Antibody mutations against a VapC family toxin

The target was a type II toxin-antitoxin system VapC family toxin from Cyanophyceae.

Target sequence: MNVYVVDTHALAWFIGEDSRLSLQAEKILKGGELGTTQVLVPTLVLAEITHLVQKKRINVGIETVIERIDQSNGFTIIAFDFPILKAMLELPDCWDIHDRIIAATSLYYQAVLITRDNILRSYKNLNTIWD

Starting antibody Fv, with heavy (HC) and light (LC) chains each numbered sequentially: VH: EVQLQESGPGLVKPSQSLSLTCTVTGYSITGRADWNWLRQLPGNKLEWMGYINYGGSTYYNPSLKRRISITRDTSKNQFFLQLNSVTTEDTATYYCARISSEGGAGLDYWGQGTSVTVSS VL: DIQMTQTTSSLSASLGDRVTISCRASQDINGFVNWYQQKPDGTVKLLIYYATNLASGVPSRFSGSGSGTDYSLTISNLDQDDIATYFCQQDLFYPFTFGGGTKLEIK

Here is the predicted structure of the unmutated complex.
């Protein structure tokens, strides 16, 4: 049973029923709701959701997201702590800080990162999934 | 194959409401898709108006927020545009279109377009 | 709103040529760019999604490239059927927005 980490857009698109979410990502995240897969939700992802509504990048608010996570058996919220920060420091410092933290979380837990982001998907030391 | 077809009146008087229907064949509108309305204004100006997602939630262009309503009838496999209080600036060709992950999250199927003139 | 700019509104080329159509976003859109073909009769077809991916049924002589704010559509081996107006569109930010279009003519 693989452990997954979800990025901000994938989670927002899942909760908002946005059909831009890939079929594979939706299947994994539905498994998180049912408890058949384990999906880690970084606290940074939750923080970004509150911010990205203001930047008009997503159409779902934090209250809806938290409610869905609380009702789900396979979603686990993961804090950004010192061990993840140490992992982040070994990633390219030219990356956007949010991507570094999310990727570090995935590496620390030996998880598969659910992301559409081409930069993250092309990084050879990071297991990613989208299609 | 998925097909979308716009229908409705081609002429609407100022201050009235514009109502259009998009009829979808070859795919259920409750399947994983967002059902969009777009328009092409004079000068090739394509404008995204909004969508209704497969769960029934709506998202609108803020420029139209107080005038636009998108609804659906799942039993007829149709979705609808209503634009209230129209002016001559709403004269355009109107399109319905689908977003789906099968089309890479782009607008992968479009209707043929229907011309609407707002005139006294 | 994110402005998408296609500075070339009209382009003339010969059959068999290779043309490149440019599109620039007013801010970084992380590859969230789609390209559409609008034929003279008004019909619209998706060509490229997510900057570089070819849509189903689109000939491989179409390709997309770019990153950040600058994106391009390239059409190789121009065919008579390529007479159309080409639009870029971003779908990272709401509202989704389109470029002004580039009309391609075959001389």
């Amino acid at each position: 049973m693989n452990v997954y980490v979800v990025d901000t857009h994938a989670l927002a698109w899942f909760i908002g029923e946005d059909s831009r979410l890939s079929l594979q990502a939706e299947k994994i995240l539905k498994g998180g709701e049912l408890g058949t897969t384990q999906v880690l939700v970084p606290t940074l992802v939750l923080a970004e959701i509150t911010h990205l509504v203001q930047k008009k990048r997503i159409n779902v608010g934090i209250e809806t997201v938290i409610e869905r996570i609380d009702q789900s058996n396979g979603f686990t919220i993961i804090a950004f702590d010192f061990p993840i920060l140490k992992a982040m420091l070994e990633l390219p410092d030219c990356w956007d800080i949010h991507d570094r933290i999310i990727a570090a979380t995935s590496l620390y837990y030996q998880a598969v990162l659910i992301t559409r982001d081409n930069i993250l998907r092309s990084y050879k030391n990071l297991n990613t999934i989208w299609d | 194959e998925v097909q979308l077809q716009e229908s409705g009146p081609g002429l609407v008087k100022p201050s009235q409401s514009l109502s259009l229907t998009c009829t979808v064949t070859g795919y259920s509108i409750t399947g994983r898709a967002d059902w969009n309305w777009l328009r092409q204004l004079p000068g090739n100006k394509l404008e995204w108006m909004g969508y209704i997602n497969y769960g029934g939630s709506t998202y609108y262009n803020p420029s139209l927020k107080r005038r636009i309503s998108i609804t659906r009838d799942t039993s007829k496999n149709q979705f609808f545009l209503q634009l209230n209080s129209v002016t001559t600036e709403d004269t355009a060709t109107y399109y319905c279109a689908r977003i789906s992950s099968e089309g890479g999250a782009g607008l992968d199927y479009w209707g043929q377009g229907t011309s609407v003139t707002v005139s006294s | 709103d994110i402005q998408m700019t296609q500075t070339t509104s009209s382009l003339s080329a010969s059959l068999g040529d290779r043309v490149t159509i440019s599109c620039r976003a007013s801010q970084d859109i992380n590859g969230f760019v789609n390209w559409y073909q609008q034929k003279p009769d008004g019909t619209v077809k998706l060509l490229i999604y997510y900057a570089t991916n070819l849509a189903s049924g689109v000939p491989s002589r179409f390709s997309g490239s770019g990153s950040g704010t600058d994106y391009s559509l390239t059409i190789s081996n121009l065919d008579q059927d390529d007479i159309a107006t080409y639009f870029c569109q971003q779908d990272l930010f709401y509202p989704f927005t389109f470029g002004g279009g580039t009309k391609l003519e075959i001389k």

All structures and binding outcomes here were predicted by computation, and none was measured.

The first round combined HC Y54R and Y59H in CDR-H2 with LC Y94K in CDR-L3. HC Y54 had touched target E17, S19 and E26, and HC Y59 target N59, while LC Y94 hydrogen-bonded to target D18, R20 and K56 and lay against R57 through N59. Predicted binding was far weaker. With no reliable pose, the loss could not be traced to any one mutation.

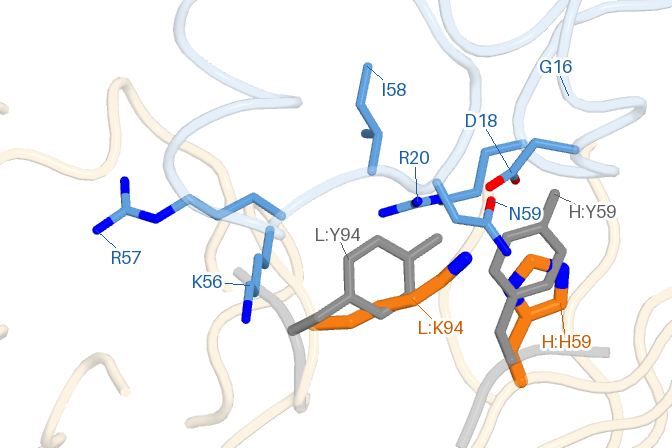
LC Y94K and HC Y59H near target D18, R20 and N59, with old side chains gray, new ones orange and target residues blue. Each close-up shows one of several predicted models, with close polar atoms joined by dashes; the description keeps to bonds found in a majority of the models.

Round two paired HC N53Q in CDR-H2 with LC N30M in CDR-L1. HC N53 had hydrogen-bonded to the target G16 backbone, whereas LC N30 had no consistent partner. The pair was computed to be unfavorable. Its placement was uncertain, though the longer glutamine may have fitted that backbone bond poorly.

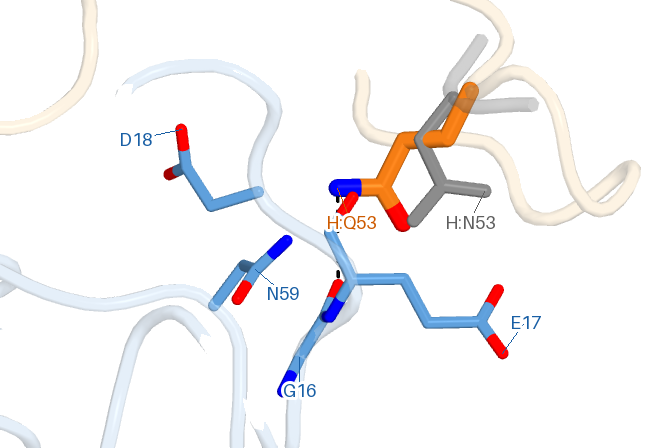
HC N53Q near target G16, E17 and D18.

Next came HC G55S in CDR-H2, LC F32Y in CDR-L1 and LC F93Y in CDR-L3. The old residues had, respectively, grazed target E17, rested on W13 and rested on R57. Predicted binding improved, and this became the running best. The serine hydrogen-bonded to target E17, both rings kept their partners, and LC Y93 also reached target K55. Added hydroxyls plausibly suited this polar surface, but their contributions were not separated.

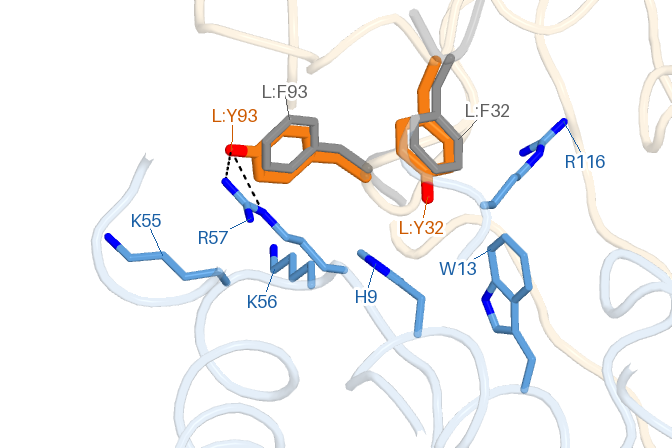
LC F93Y and F32Y near target W13, K55 and R57.

In round four, HC S55K replaced the serine bonded to target E17. Predicted binding was greatly reduced, and no dependable pose emerged. Lysine might have been expected to pair with the glutamate, so charge alone did not explain the result; its length may have been the obstacle.

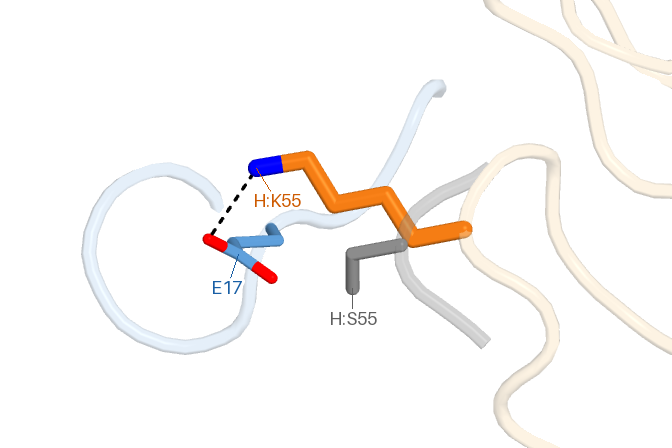
HC S55K beside target E17.

Round five made HC D34N in CDR-H1, where the aspartate had hydrogen-bonded to target S19 while sitting close to the negative D18. Predicted binding was much stronger, and the mutation joined the running best. Asparagine kept the bonding to target S19 and added a hydrogen bond to D18. Replacing a carboxylate with a similarly sized neutral amide probably relieved repulsion between like charges.

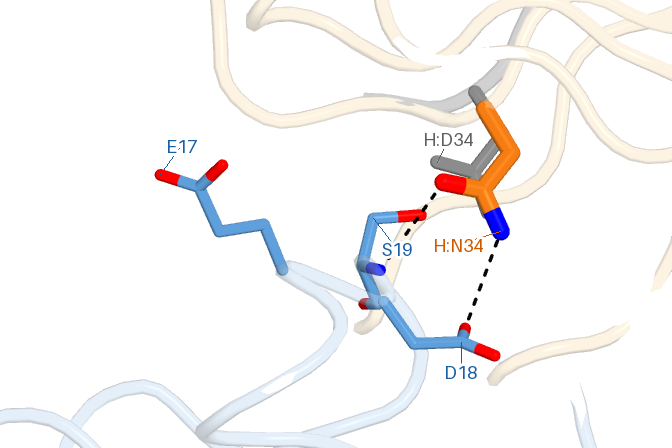
HC D34N beside target D18 and S19.

Round six combined HC Y54R with HC G104W in CDR-H3. The tyrosine had contacted target E17, S19 and E26, and the glycine backbone had hydrogen-bonded to target R116. The combination was computed to be strongly unfavorable. No trustworthy pose resulted; tryptophan could have crowded the loop, but either mutation might have been responsible.

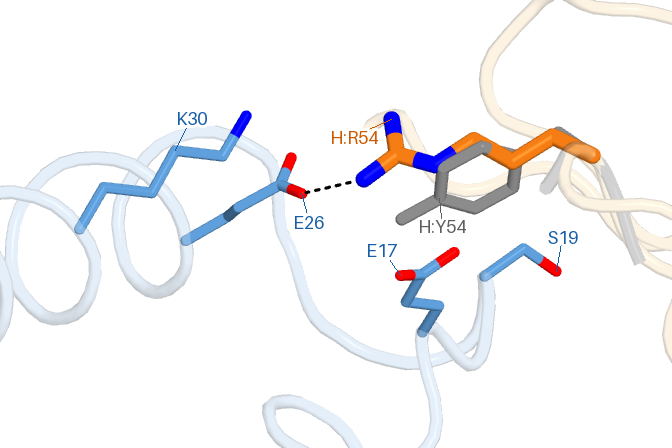
HC Y54R near target E17, S19 and E26.

LC L92D, in CDR-L3, was tried alone in round seven. The leucine's backbone had hydrogen-bonded to target H9. Predicted binding was essentially unchanged, so the running best stood. Aspartate formed a salt bridge with target R57, but contacts elsewhere with target R20, R116 and D117 were lost, perhaps offsetting the gain.

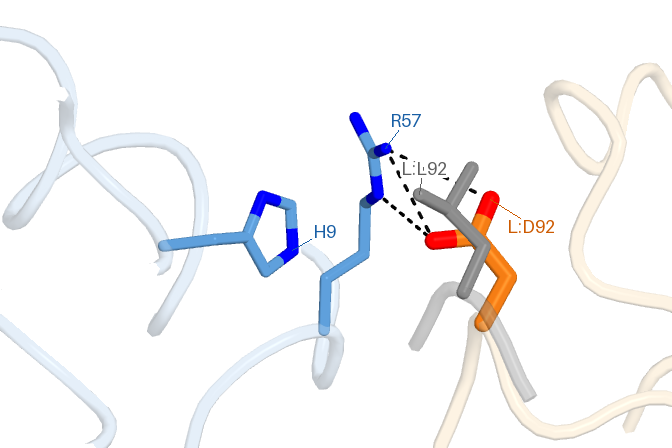
LC L92D near target H9 and R57.

Round eight made HC G104Q, at the glycine whose backbone bonded to target R116. Predicted binding was much weaker. Glutamine held no lasting contact with the target. Together with the tryptophan variant, this suggested that the loop needed glycine's small size or backbone flexibility.

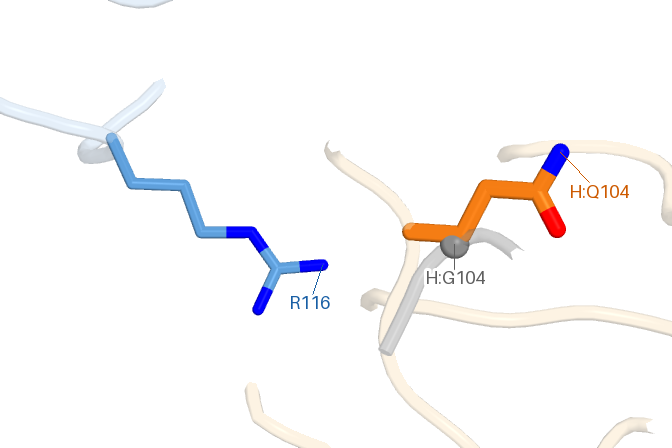
HC G104Q beside target R116.

Round nine joined HC N34H to LC Y94R. The asparagine had bonded to target D18 and S19, and the tyrosine had bonded to D18 and R20 while lying along R57 through N59. Predicted binding was sharply reduced, and the complex could not be modelled with confidence. Arginine, like the earlier lysine, would have brought positive charge near target R20 and R57, although the histidine may also have mattered.

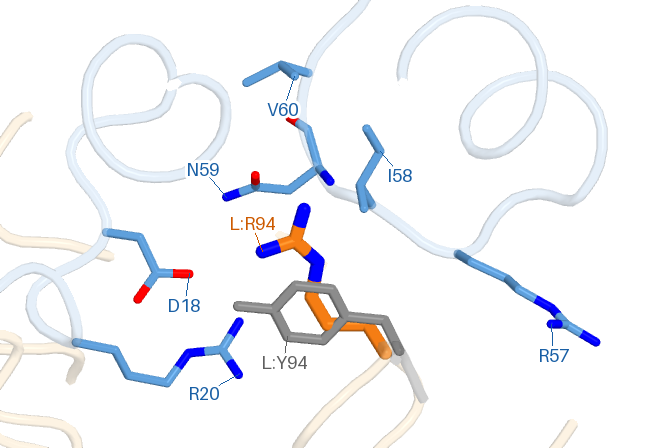
LC Y94R laid onto the earlier design's pose, near target D18, R20 and R57.

Round ten brought together HC S101N in CDR-H3, LC Y32F and LC Y94S. HC S101 had shared a backbone hydrogen bond with target S19, LC Y32 had rested on target W13 and R116, and LC Y94 had spanned target D18, R20 and R57 through N59. The set was computed to be highly unfavorable. Asparagine kept the backbone bond and reached target L21 and S22, and phenylalanine retained only W13. LC S94 merely brushed target K56 and R57, making the missing tyrosine the likeliest cause.

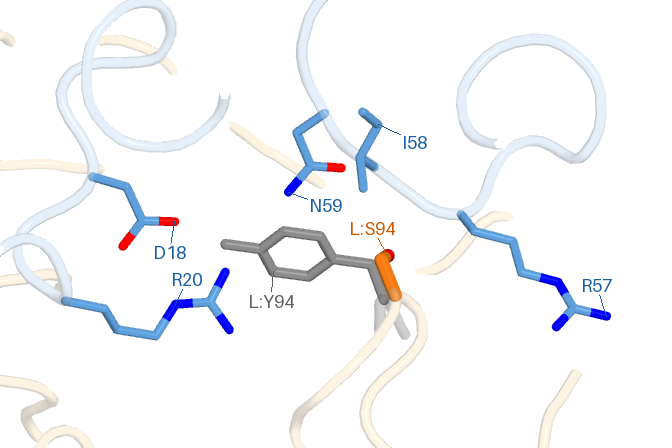
LC Y94S near target D18, R20 and R57 through N59.

Round eleven tried HC Y59N and LC N30K. The tyrosine had lain against target N59, and the asparagine had by then come to hydrogen-bond with target D117. Predicted binding was about the same, and neither mutation was kept. HC N59 still touched target N59, while the lysine formed a salt bridge with target D99. Trading one contact for another apparently brought little net gain.

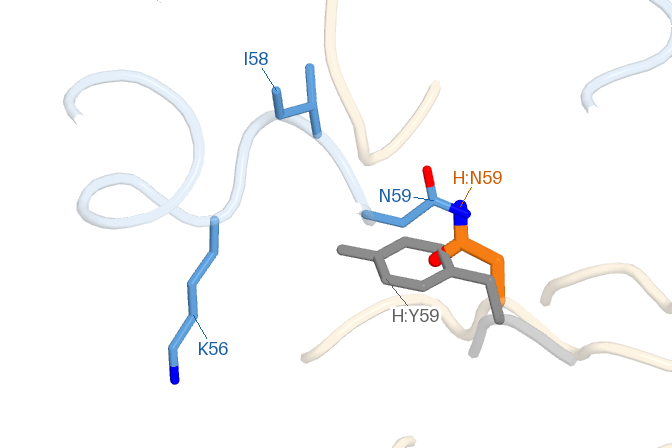
HC Y59N near target K56, I58 and N59.

Round twelve combined HC A33S in CDR-H1 with LC Y93V and Y94S. The alanine had only grazed target S19, LC Y93 had rested on target L52 and R57, and LC Y94 had bridged target D18, R20 and R57 through N59. Predicted binding was far weaker. All the new residues made only glancing contact, so removing the neighboring aromatic rings probably stripped CDR-L3 of much of its hold.

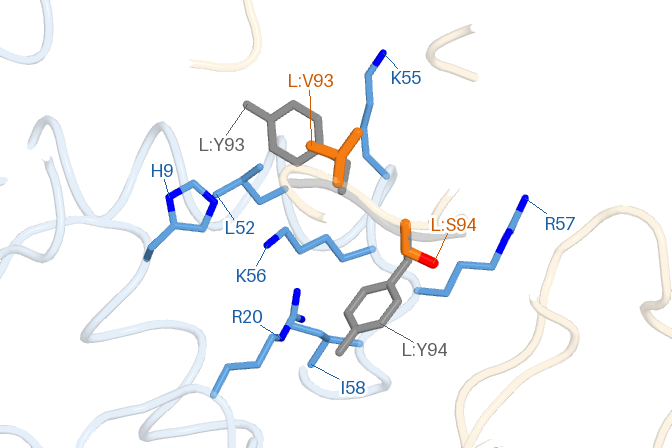
LC Y94S and Y93V near target R20, L52, K56 and R57.

In round thirteen, HC N34Q lengthened the amide that bonded to target D18 and S19. Predicted binding was effectively unchanged, and asparagine stayed. Glutamine still engaged target S19 but no longer bonded to D18. This suggested that the earlier gain owed more to removing the negative charge than to making that particular bond.

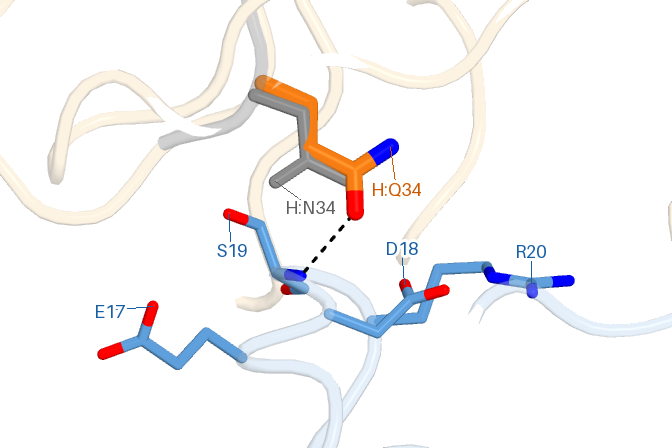
HC N34Q near target D18, S19 and R20.

Round fourteen paired HC N34H with LC Y32E, replacing the amide bonded to target D18 and S19 and the ring lying on target W13 and R116. Predicted binding was greatly reduced. Histidine kept bonds to target S19 but only pressed against D18, and glutamate lost W13 and scarcely reached R116. Both the lost aromatic contact and the bulkier histidine could have contributed.

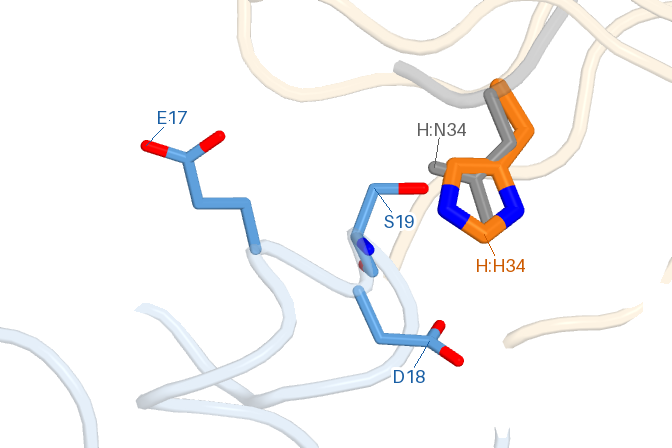
HC N34H near target E17, D18 and S19.

Round fifteen combined HC Y54R and LC L92D. The tyrosine had rested on target E17 and S19 and hydrogen-bonded to E26, and the leucine backbone had bonded to target H9. The pair was computed to be favorable and entered the running best. Arginine formed a salt bridge with target E26, and aspartate formed one with target R57. Since LC L92D alone had been neutral, the arginine probably helped, by itself or jointly with it. Its earlier failures may have reflected the accompanying mutations.

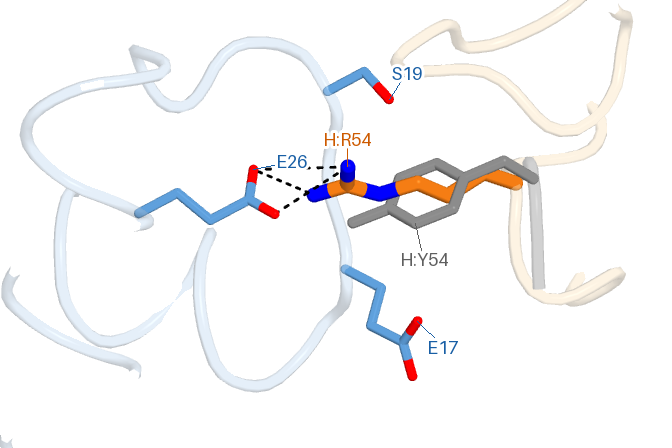
HC Y54R near target E17, S19 and E26.

Round sixteen made HC A33Y, where the alanine backbone now hydrogen-bonded to target S19. Predicted binding was much weaker, and the mutation was dropped. Tyrosine lay against target S19 without that bond, and HC R32, N34 and S101 lost bonds to target S22, S19 and L21, respectively. Despite new contacts with target E17, the large ring seemed to have disturbed the fit around this loop.

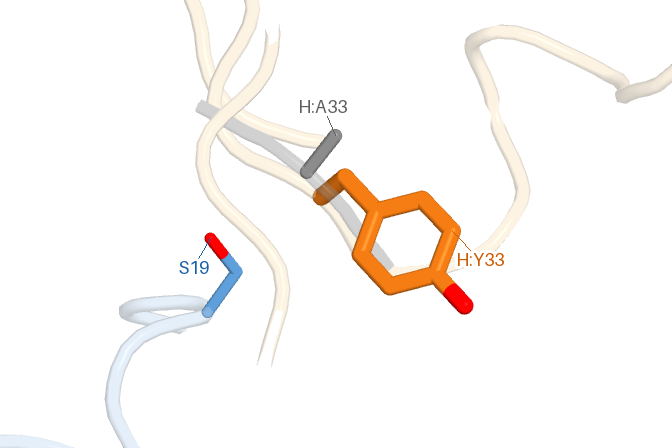
HC A33Y beside target S19.

The best design overall came from round fifteen and carried HC D34N, Y54R and G55S with LC F32Y, L92D and F93Y. Its modelled interface was confident, and its predicted binding was far stronger than that of the starting antibody.

Final sequence: VH: EVQLQESGPGLVKPSQSLSLTCTVTGYSITGRANWNWLRQLPGNKLEWMGYINRSGSTYYNPSLKRRISITRDTSKNQFFLQLNSVTTEDTATYYCARISSEGGAGLDYWGQGTSVTVSS VL: DIQMTQTTSSLSASLGDRVTISCRASQDINGYVNWYQQKPDGTVKLLIYYATNLASGVPSRFSGSGSGTDYSLTISNLDQDDIATYFCQQDDYYPFTFGGGTKLEIK

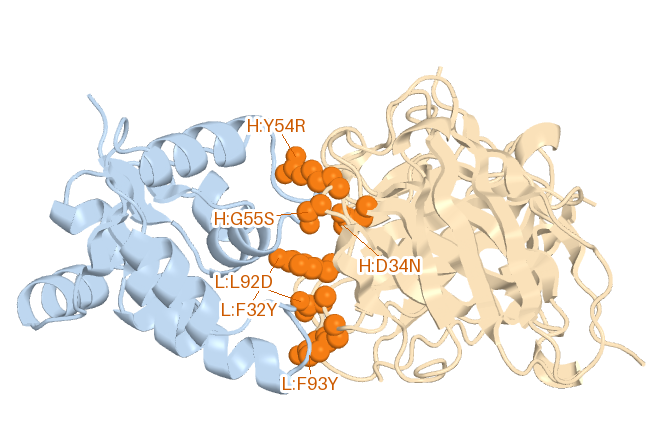
The final complex, with the target pale blue, the antibody pale orange and side chains that differ from the start as orange spheres.

The predictions favored a binder that held the target stretch from G16 to S22 through close hydrogen bonds, many involving backbone. That meant a neutral amide at HC 34 facing target D18 and S19, with small residues at HC 33 and 55. HC N53 and S101 bonded to this stretch's backbone, while HC I99, HC A105 and LC F96 lay against target R20. Opposite charges suited the flanks, with HC R32 and R54 at target E26 and LC D92 at target R57.

The models also favored glycine at HC 104 for the backbone bond to target R116, and aromatic rings at LC 32 against target W13 and at LC 93 along K55 and R57. Tyrosine at LC 94 linked target R20 to the K56 to N59 loop, and every variant replacing it had much weaker predicted binding, though always with other mutations present. The predictions argued against negative charge at HC 34, large side chains at HC 33, 55 and 104, and counting on a new salt bridge alone to improve binding.